A nanobody against an ArsR family regulator from Oceanotoga teriensis

The target, a DNA-binding transcriptional regulator (possibly one domain of it): MLIINKNILKKLKAISHEERLNILKTLIKEPTCVCELNKNSNYSQPNLSKHLKILKDADIIDYKKEGNKVIYFIIDKKIIEVLKILSI

The starting nanobody: QVQLVESGGGLVRPGGSLRLSCAASGSDSVIYDMGWYRQAPGKQRELVARIKITDSADYADSVKGRFTISRDNAKNAVYLQMNSLKPEDTAVYYCNARTASDRRASYWGQGTQVTVSS

Co-folded model of the target and the binder:
Amino acid sequence: MLIINKNILKKLKAISHEERLNILKTLIKEPTCVCELNKNSNYSQPNLSKHLKILKDADIIDYKKEGNKVIYFIIDKKIIEVLKILSI
Amino acid sequence: QVQLVESGGGLVRPGGSLRLSCAASGSDSVIYDMGWYRQAPGKQRELVARIKITDSADYADSVKGRFTISRDNAKNAVYLQMNSLKPEDTAVYYCNARTASDRRASYWGQGTQVTVSS
């Protein structure tokens, strides 16, 4: 029986959602402020914060404050390659 | 933090080719942009080509069709294939990188000389 790394399983679960893939599609192009993620979202605002937390808790994204803006960006290099392979 | 090492420069005759390489080390951060700039004596440093992590590339008009930029994200490396070289391509070529975690910071290599001369 293969033993699956729990960290990898958590990451796979985190990206297995349409709205979180849409967030990652934006972030792979460039670091993006939460304000812009809100404007370009196809989902309700309360769900954006939940999705960002799921991705951050899986160590796929992180954020940094830049003045009064919160800028999100991808930190997982392997997830980036997965997204490129899947043509996202 | 990010260290960039260029290689592949040299002397070549007009019409010849060179391939520049640049490897980035020393950072855990994702490198979003990598590119090449050049500076000829007495001139300002200018963009030659830039490539994003998505493989989207931009070129200066003066090199379009002759130069091709590519990157290897696993190696954090960028390459510049320079074909049909002209004397006006003579310059020091600098590798540049920007990380995702600090959009304002740029990292530069020490440069590699490219000389196109008879």

The site took in the target's helical residues L27, I28, K29, K77, I80, E81 and K84, strand residues K64, F73 and I74, and loop residues E30, P31, I75 and D76. The nanobody met it with all three CDR loops and framework residue N73. Numbering is sequential along each chain and follows no antibody scheme.

Nothing here was measured: the structures were computed, and each change in binding reflects how a structure prediction model rated the variant's interface. Every round altered the best design so far and was compared with it.

Round 1. Y32R+D33L changed neighboring CDR1 residues. The binder's Y32 had hydrogen-bonded to the backbone of target L27 and rested against target K29, E30 and P31, while D33 had no steady partner. Predicted affinity was far lower, and the model could not place the variant with confidence. Losing the tyrosine was the likelier cause, since a flexible, charged arginine is a poor copy of a flat ring.

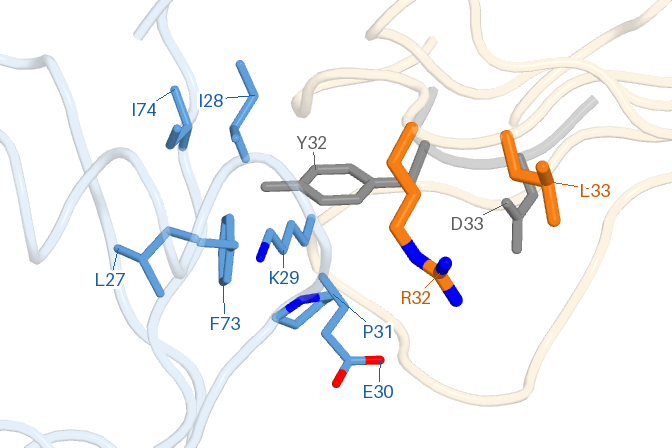
Y32R+D33L near target L27, K29, E30 and P31, with old side chains in gray, new ones in orange and target residues in blue. Only one of the repeated predictions is pictured each time, with dashes for its possible hydrogen bonds; only those that persist from model to model count as bonds in the text.

Round 2. V30K+Y32V+A100L replaced the tyrosine along with binder V30, which lay against target I75 and I80, and CDR3's A100, which touched target F73. The calculation strongly disfavored the set and gave no reliable pose. Putting a charge against two isoleucines and removing the ring were both plausible causes.

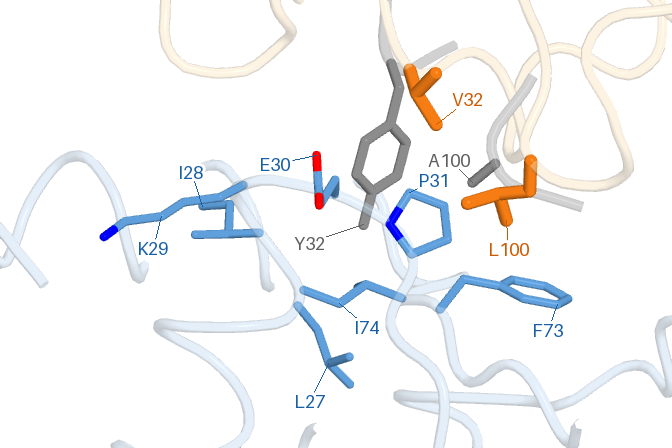
Y32V+A100L, laid onto the earlier design's pose, near target L27, P31 and F73.

Round 3. Y32E+I53F+A100V again altered positions 32 and 100, together with CDR2's I53, which packed against target I80 and hydrogen-bonded through its backbone to target K84. This variant was much less likely to bind, by the model, and its position on the target was uncertain. A glutamate beside target E30 may have been repelled, though the replacements could not be judged separately.

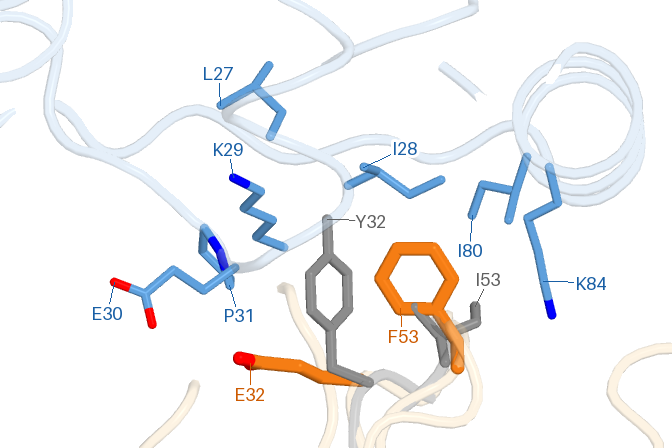
Y32E+I53F, laid onto the earlier design's pose, near target E30, P31, I80 and K84.

Round 4. D55T+A100F+R103I involved two salt bridges, from binder D55 to target K84 and from binder R103 to target E66. R103 also touched target P31 and I71, and A100 touched target F73. Predicted affinity was about the same, so the starting design stayed. Both bridges disappeared; the new F100 met target I28 and P31, and I103 kept only P31. Either the bridges were worth little, as is common for exposed ones, or new packing offset their loss.

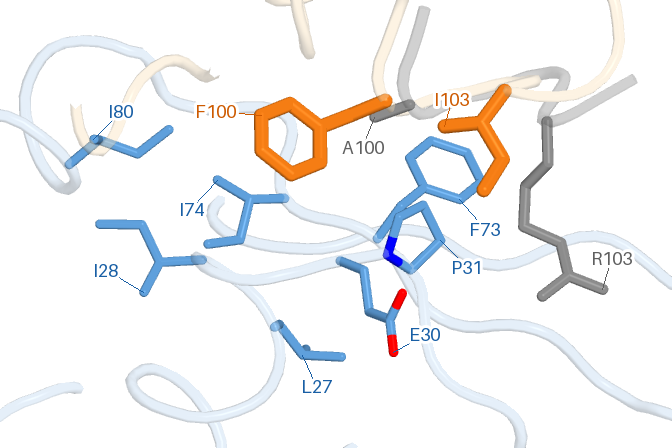
A100F+R103I near target I28, P31 and F73.

Round 5. I53L+A100V made modest changes to the binder residues lying against target I80 and F73. The pair was predicted to be harmless, with no gain, and was not kept. L53 preserved the isoleucine's contacts and V100 added target P31, while binder Y32 slipped off target K29. Both positions apparently accepted another aliphatic side chain, which suggested that A100V had not been the main problem in round 3.

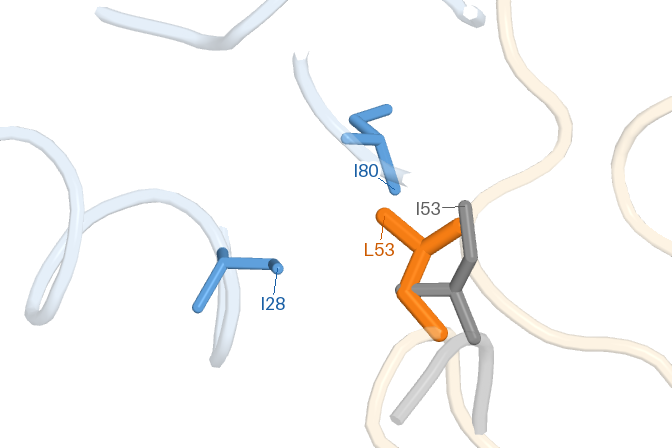
I53L near target I28 and I80.

Round 6. D102N removed the charge from a CDR3 residue that only grazed target K64. The calculation neither favored nor disfavored it, and it was set aside. The asparagine had no steady partner, so the aspartate's brush with the lysine had probably mattered little.

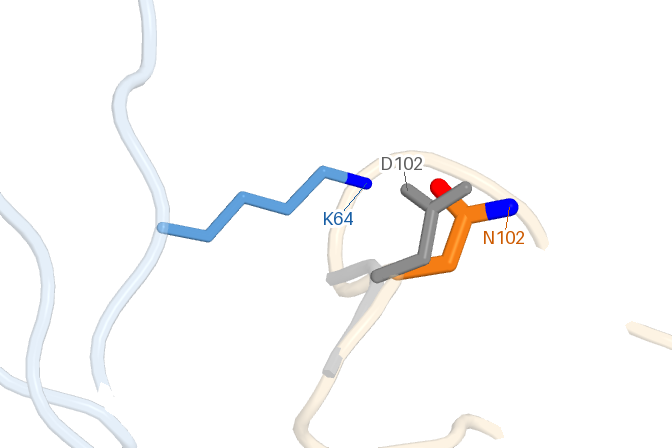
D102N beside target K64.

Round 7. S29A took the hydroxyl from a CDR1 serine at the fringe of target K77. It was expected neither to help nor to hurt, and the starting design remained. Alanine made the same faint contact, suggesting that the hydroxyl had done little there.

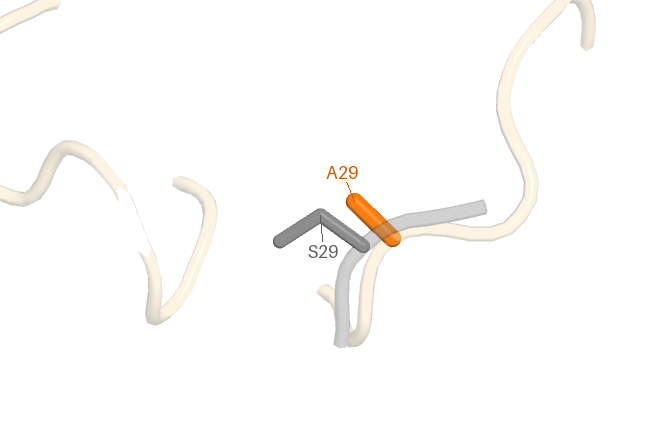
S29A, with no target residue close enough to be drawn.

Round 8. S29A+R103W+S106G paired that alanine with two CDR3 replacements. Binder R103 had reached target P31, E66 and I71, whereas S106 had no steady contact. The combination was predicted to be helpful and became the best design so far. W103 gave up the salt bridge and settled on target E30 and P31. Elsewhere, binder D28 gained a backbone hydrogen bond to target K77, Y32 reached target F73, and A100 reached target P31, while S101 left F73. Aromatic rings pack well on proline, making the tryptophan an attractive explanation, but its effect was not separated from that of G106, which remained out of contact.

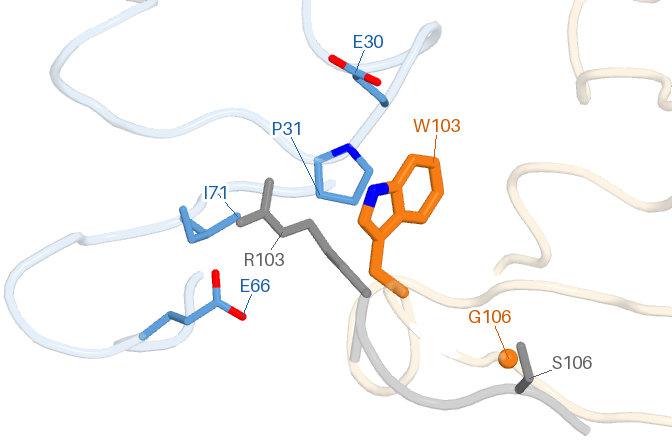
R103W+S106G, with target E30, P31, E66 and I71.

Round 9. T54N replaced the CDR2 threonine that packed against target I28. Predicted affinity fell. The asparagine lost I28 and only skimmed target K84. Threonine's methyl group probably supplied a small nonpolar contact that an amide could not.

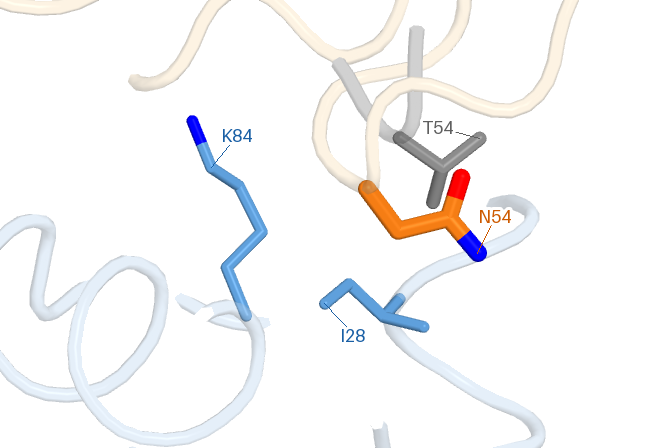
T54N near target I28 and K84.

Round 10. Y32L changed the tyrosine alone. By now it hydrogen-bonded to the backbone of target L27 and I74 and packed against target K29, E30, P31 and F73. The replacement was expected to hurt. Leucine touched target I28, E30 and P31 but made no hydrogen bonds, and binder A100 lost both its packing on target P31 and a backbone hydrogen bond to target K64. Nonpolar bulk seemed insufficient here without the tyrosine's reach and hydroxyl.

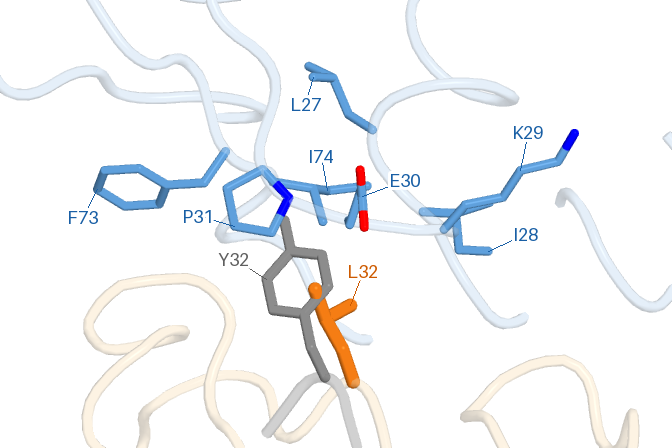
Y32L among target L27, I28, E30, P31, F73 and I74.

Round 11. D28R+A29K+Y32Q altered the same tyrosine and two CDR1 residues by target K77, which binder D28 bonded through its backbone and A29 barely reached. The model made this variant far less likely to bind. R28 and the binder's new K29 kept those contacts, but Q32 bonded to the backbone of target I28 instead and packed only on P31. The lost ring probably contributed, as may the positive charges placed near a lysine.

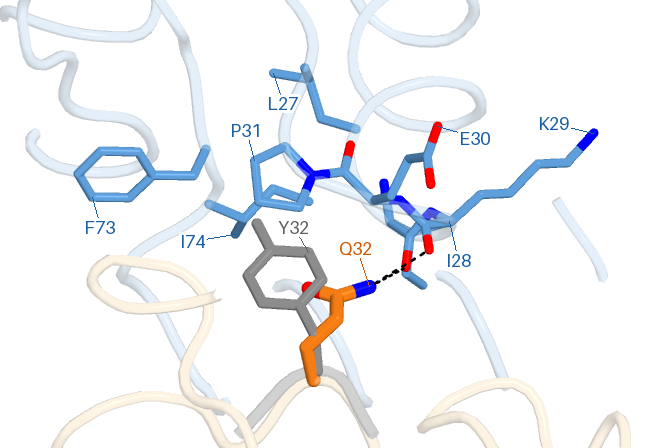
Y32Q among target L27, I28, P31, F73 and I74.

Round 12. S101M lengthened a CDR3 residue that had only brushed target K64. The calculation favored it, and it was carried forward. Methionine packed against target K64 and F73, and binder Y32 gained target I28. A long, flexible, nonpolar side chain likely suited the surface formed by the phenylalanine ring and the lysine's hydrocarbon stem.

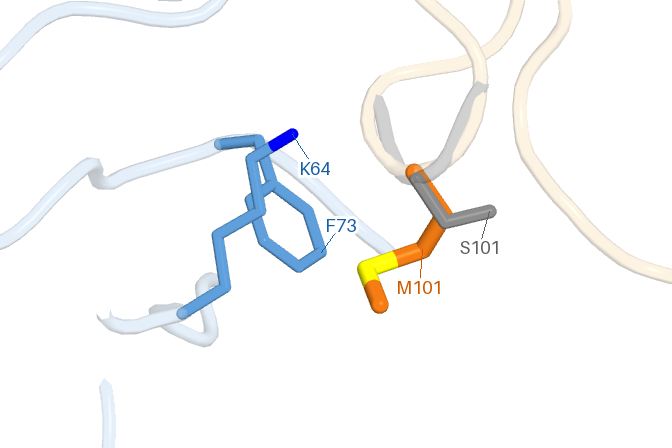
S101M beside target K64 and F73.

Round 13. D55G removed the binder side chain that formed the salt bridge with target K84. Predicted affinity was essentially unchanged, and the aspartate stayed. Glycine made no steady contact, so, in agreement with round 4, this bridge appeared dispensable.

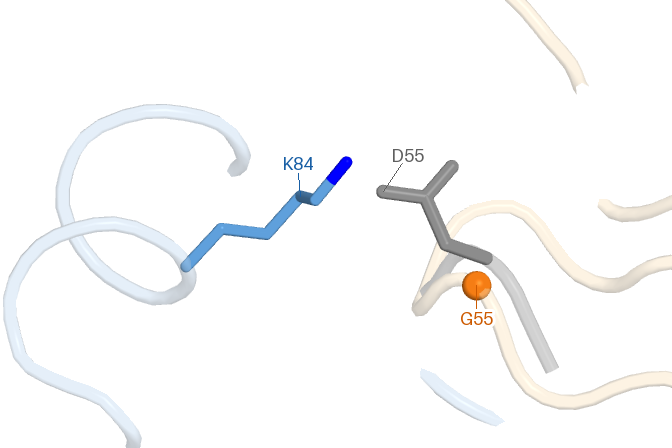
D55G near target K84.

Round 14. A29K+I53F enlarged the binder residues at the edge of target K77 and against target I80. The pair was predicted to be very harmful. F53 kept the isoleucine's contacts and added target E81, and binder R104 formed a salt bridge with target E66, but Y32 lost target I28. These contacts did not readily explain so large a drop. An oversized ring or repulsion from target K77 was possible; neither replacement was tried alone.

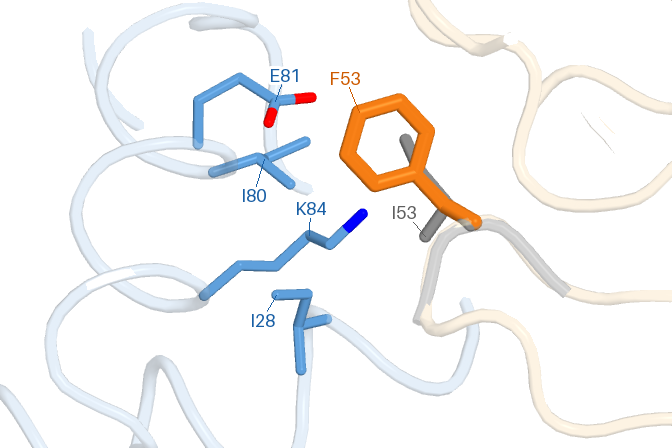
I53F near target I28, I80, E81 and K84.

Round 15. Y32A+I53M replaced the tyrosine, with its backbone bonds and broad packing from target I28 to F73, and the isoleucine on target I80. This was expected to hurt badly, and no dependable pose emerged. Alanine would leave most of the ring's space empty, a likely cause, though methionine's share was unknown.

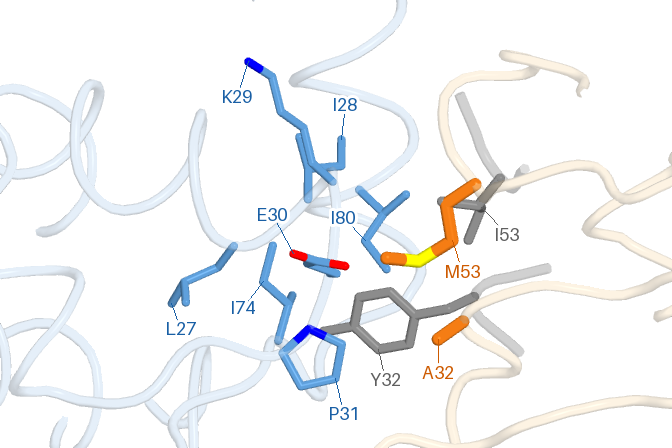
Y32A+I53M near target L27, P31, I74 and I80.

Round 16. V30R+T54Q+W103D changed a packing residue in each CDR: V30 on target I75 and I80, T54 on target I28, and W103 on target E30 and P31. Predicted affinity dropped sharply, and the model found no convincing placement. All three put polar or charged groups where packing had been, and the aspartate may also have been repelled by target E30.

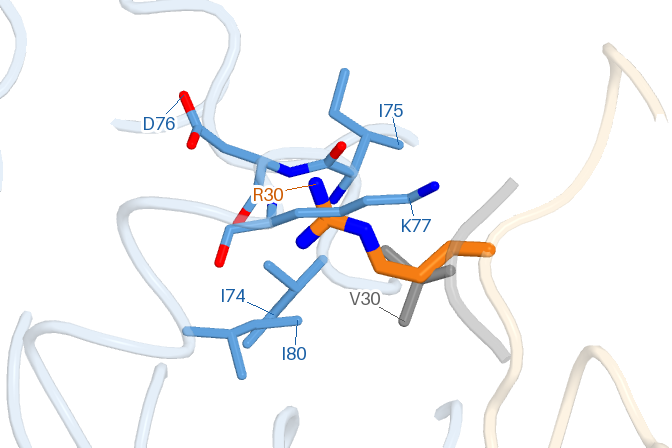
V30R, laid onto the earlier design's pose, near target I75, K77 and I80.

Round 17. Y32F+T54S+D55Q removed the tyrosine's hydroxyl, the threonine's methyl by target I28, and the charge paired with target K84. The calculation heavily disfavored the result. F32 still packed on target E30, P31 and F73 but made no hydrogen bonds, S54 lost contact, and Q55 barely reached K84. Hydrogen bonds from binder I53 to target K84 and binder N73 to target E81 also went. Since D55 had seemed dispensable, the missing hydroxyl and methyl were the likelier causes.

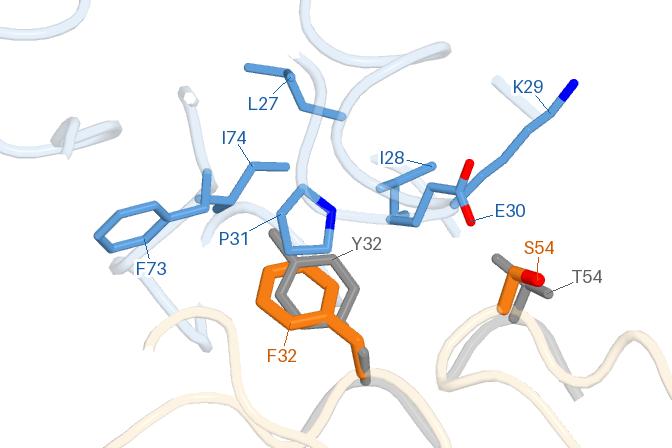
Y32F+T54S, with target L27, I28, P31, F73 and I74.

Round 18. D33I+D102N replaced two binder aspartates, neither in steady contact with the target. Predicted affinity rose, and both replacements were kept. The new residues made no steady contact either, so contacts did not explain the gain. D102N alone had been neutral in an earlier background, which hinted at D33I or the combination, perhaps acting through loop shape or reduced negative charge.

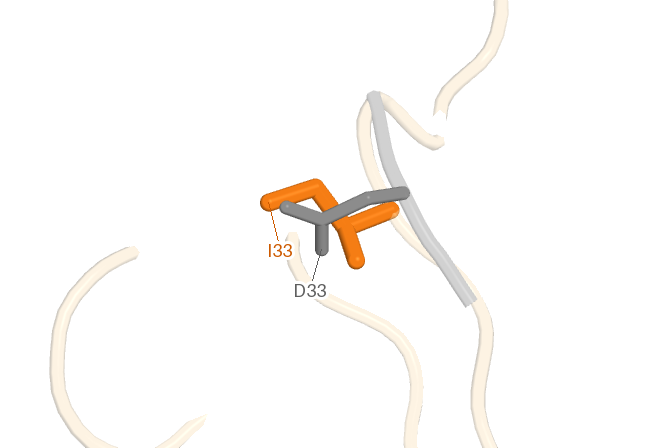
D33I, with no target residue close enough to be drawn.

That design was the best overall. It carried S29A+D33I+S101M+D102N+R103W+S106G, had a confidently modelled interface, and was far more likely to bind, by the model, than the starting nanobody.

Its sequence: QVQLVESGGGLVRPGGSLRLSCAASGSDAVIYIMGWYRQAPGKQRELVARIKITDSADYADSVKGRFTISRDNAKNAVYLQMNSLKPEDTAVYYCNARTAMNWRAGYWGQGTQVTVSS

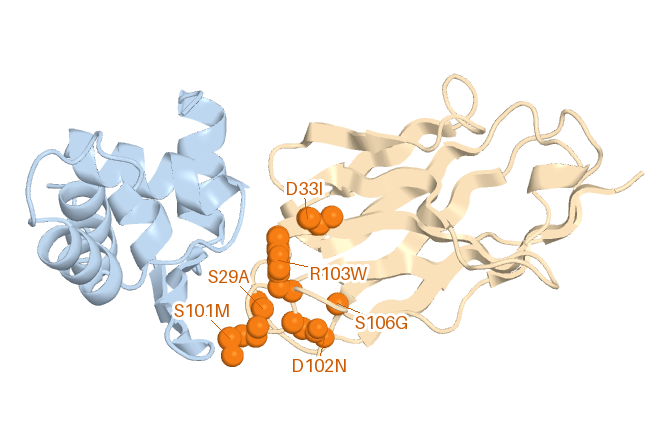
The whole final complex, with the target in pale blue, the binder in pale orange and side chains that differ from the start as orange spheres.

Against this target, the predictions favored above all a tyrosine at binder position 32, hydrogen-bonding to the backbone of target L27 and I74 while packing on I28 through P31 and on F73. Every variant without it fared worse, although only leucine was tried alone. Around it they favored nonpolar packing: binder V30 on target I75 and I80, isoleucine or leucine at 53 on target I80, threonine at 54 on target I28, and methionine at 101 on target K64 and F73. Tryptophan at 103, on target E30 and P31, and uncharged residues at 33 and 102 belonged to favored combinations, while position 100 tolerated alanine, valine or phenylalanine.

The salt bridges to target K84 and E66 appeared expendable. The predictions argued against replacing Y32 or putting asparagine at 54 and, less certainly because other replacements accompanied them, against phenylalanine at 53, aspartate at 103, and positive charges at binder positions 28 to 30.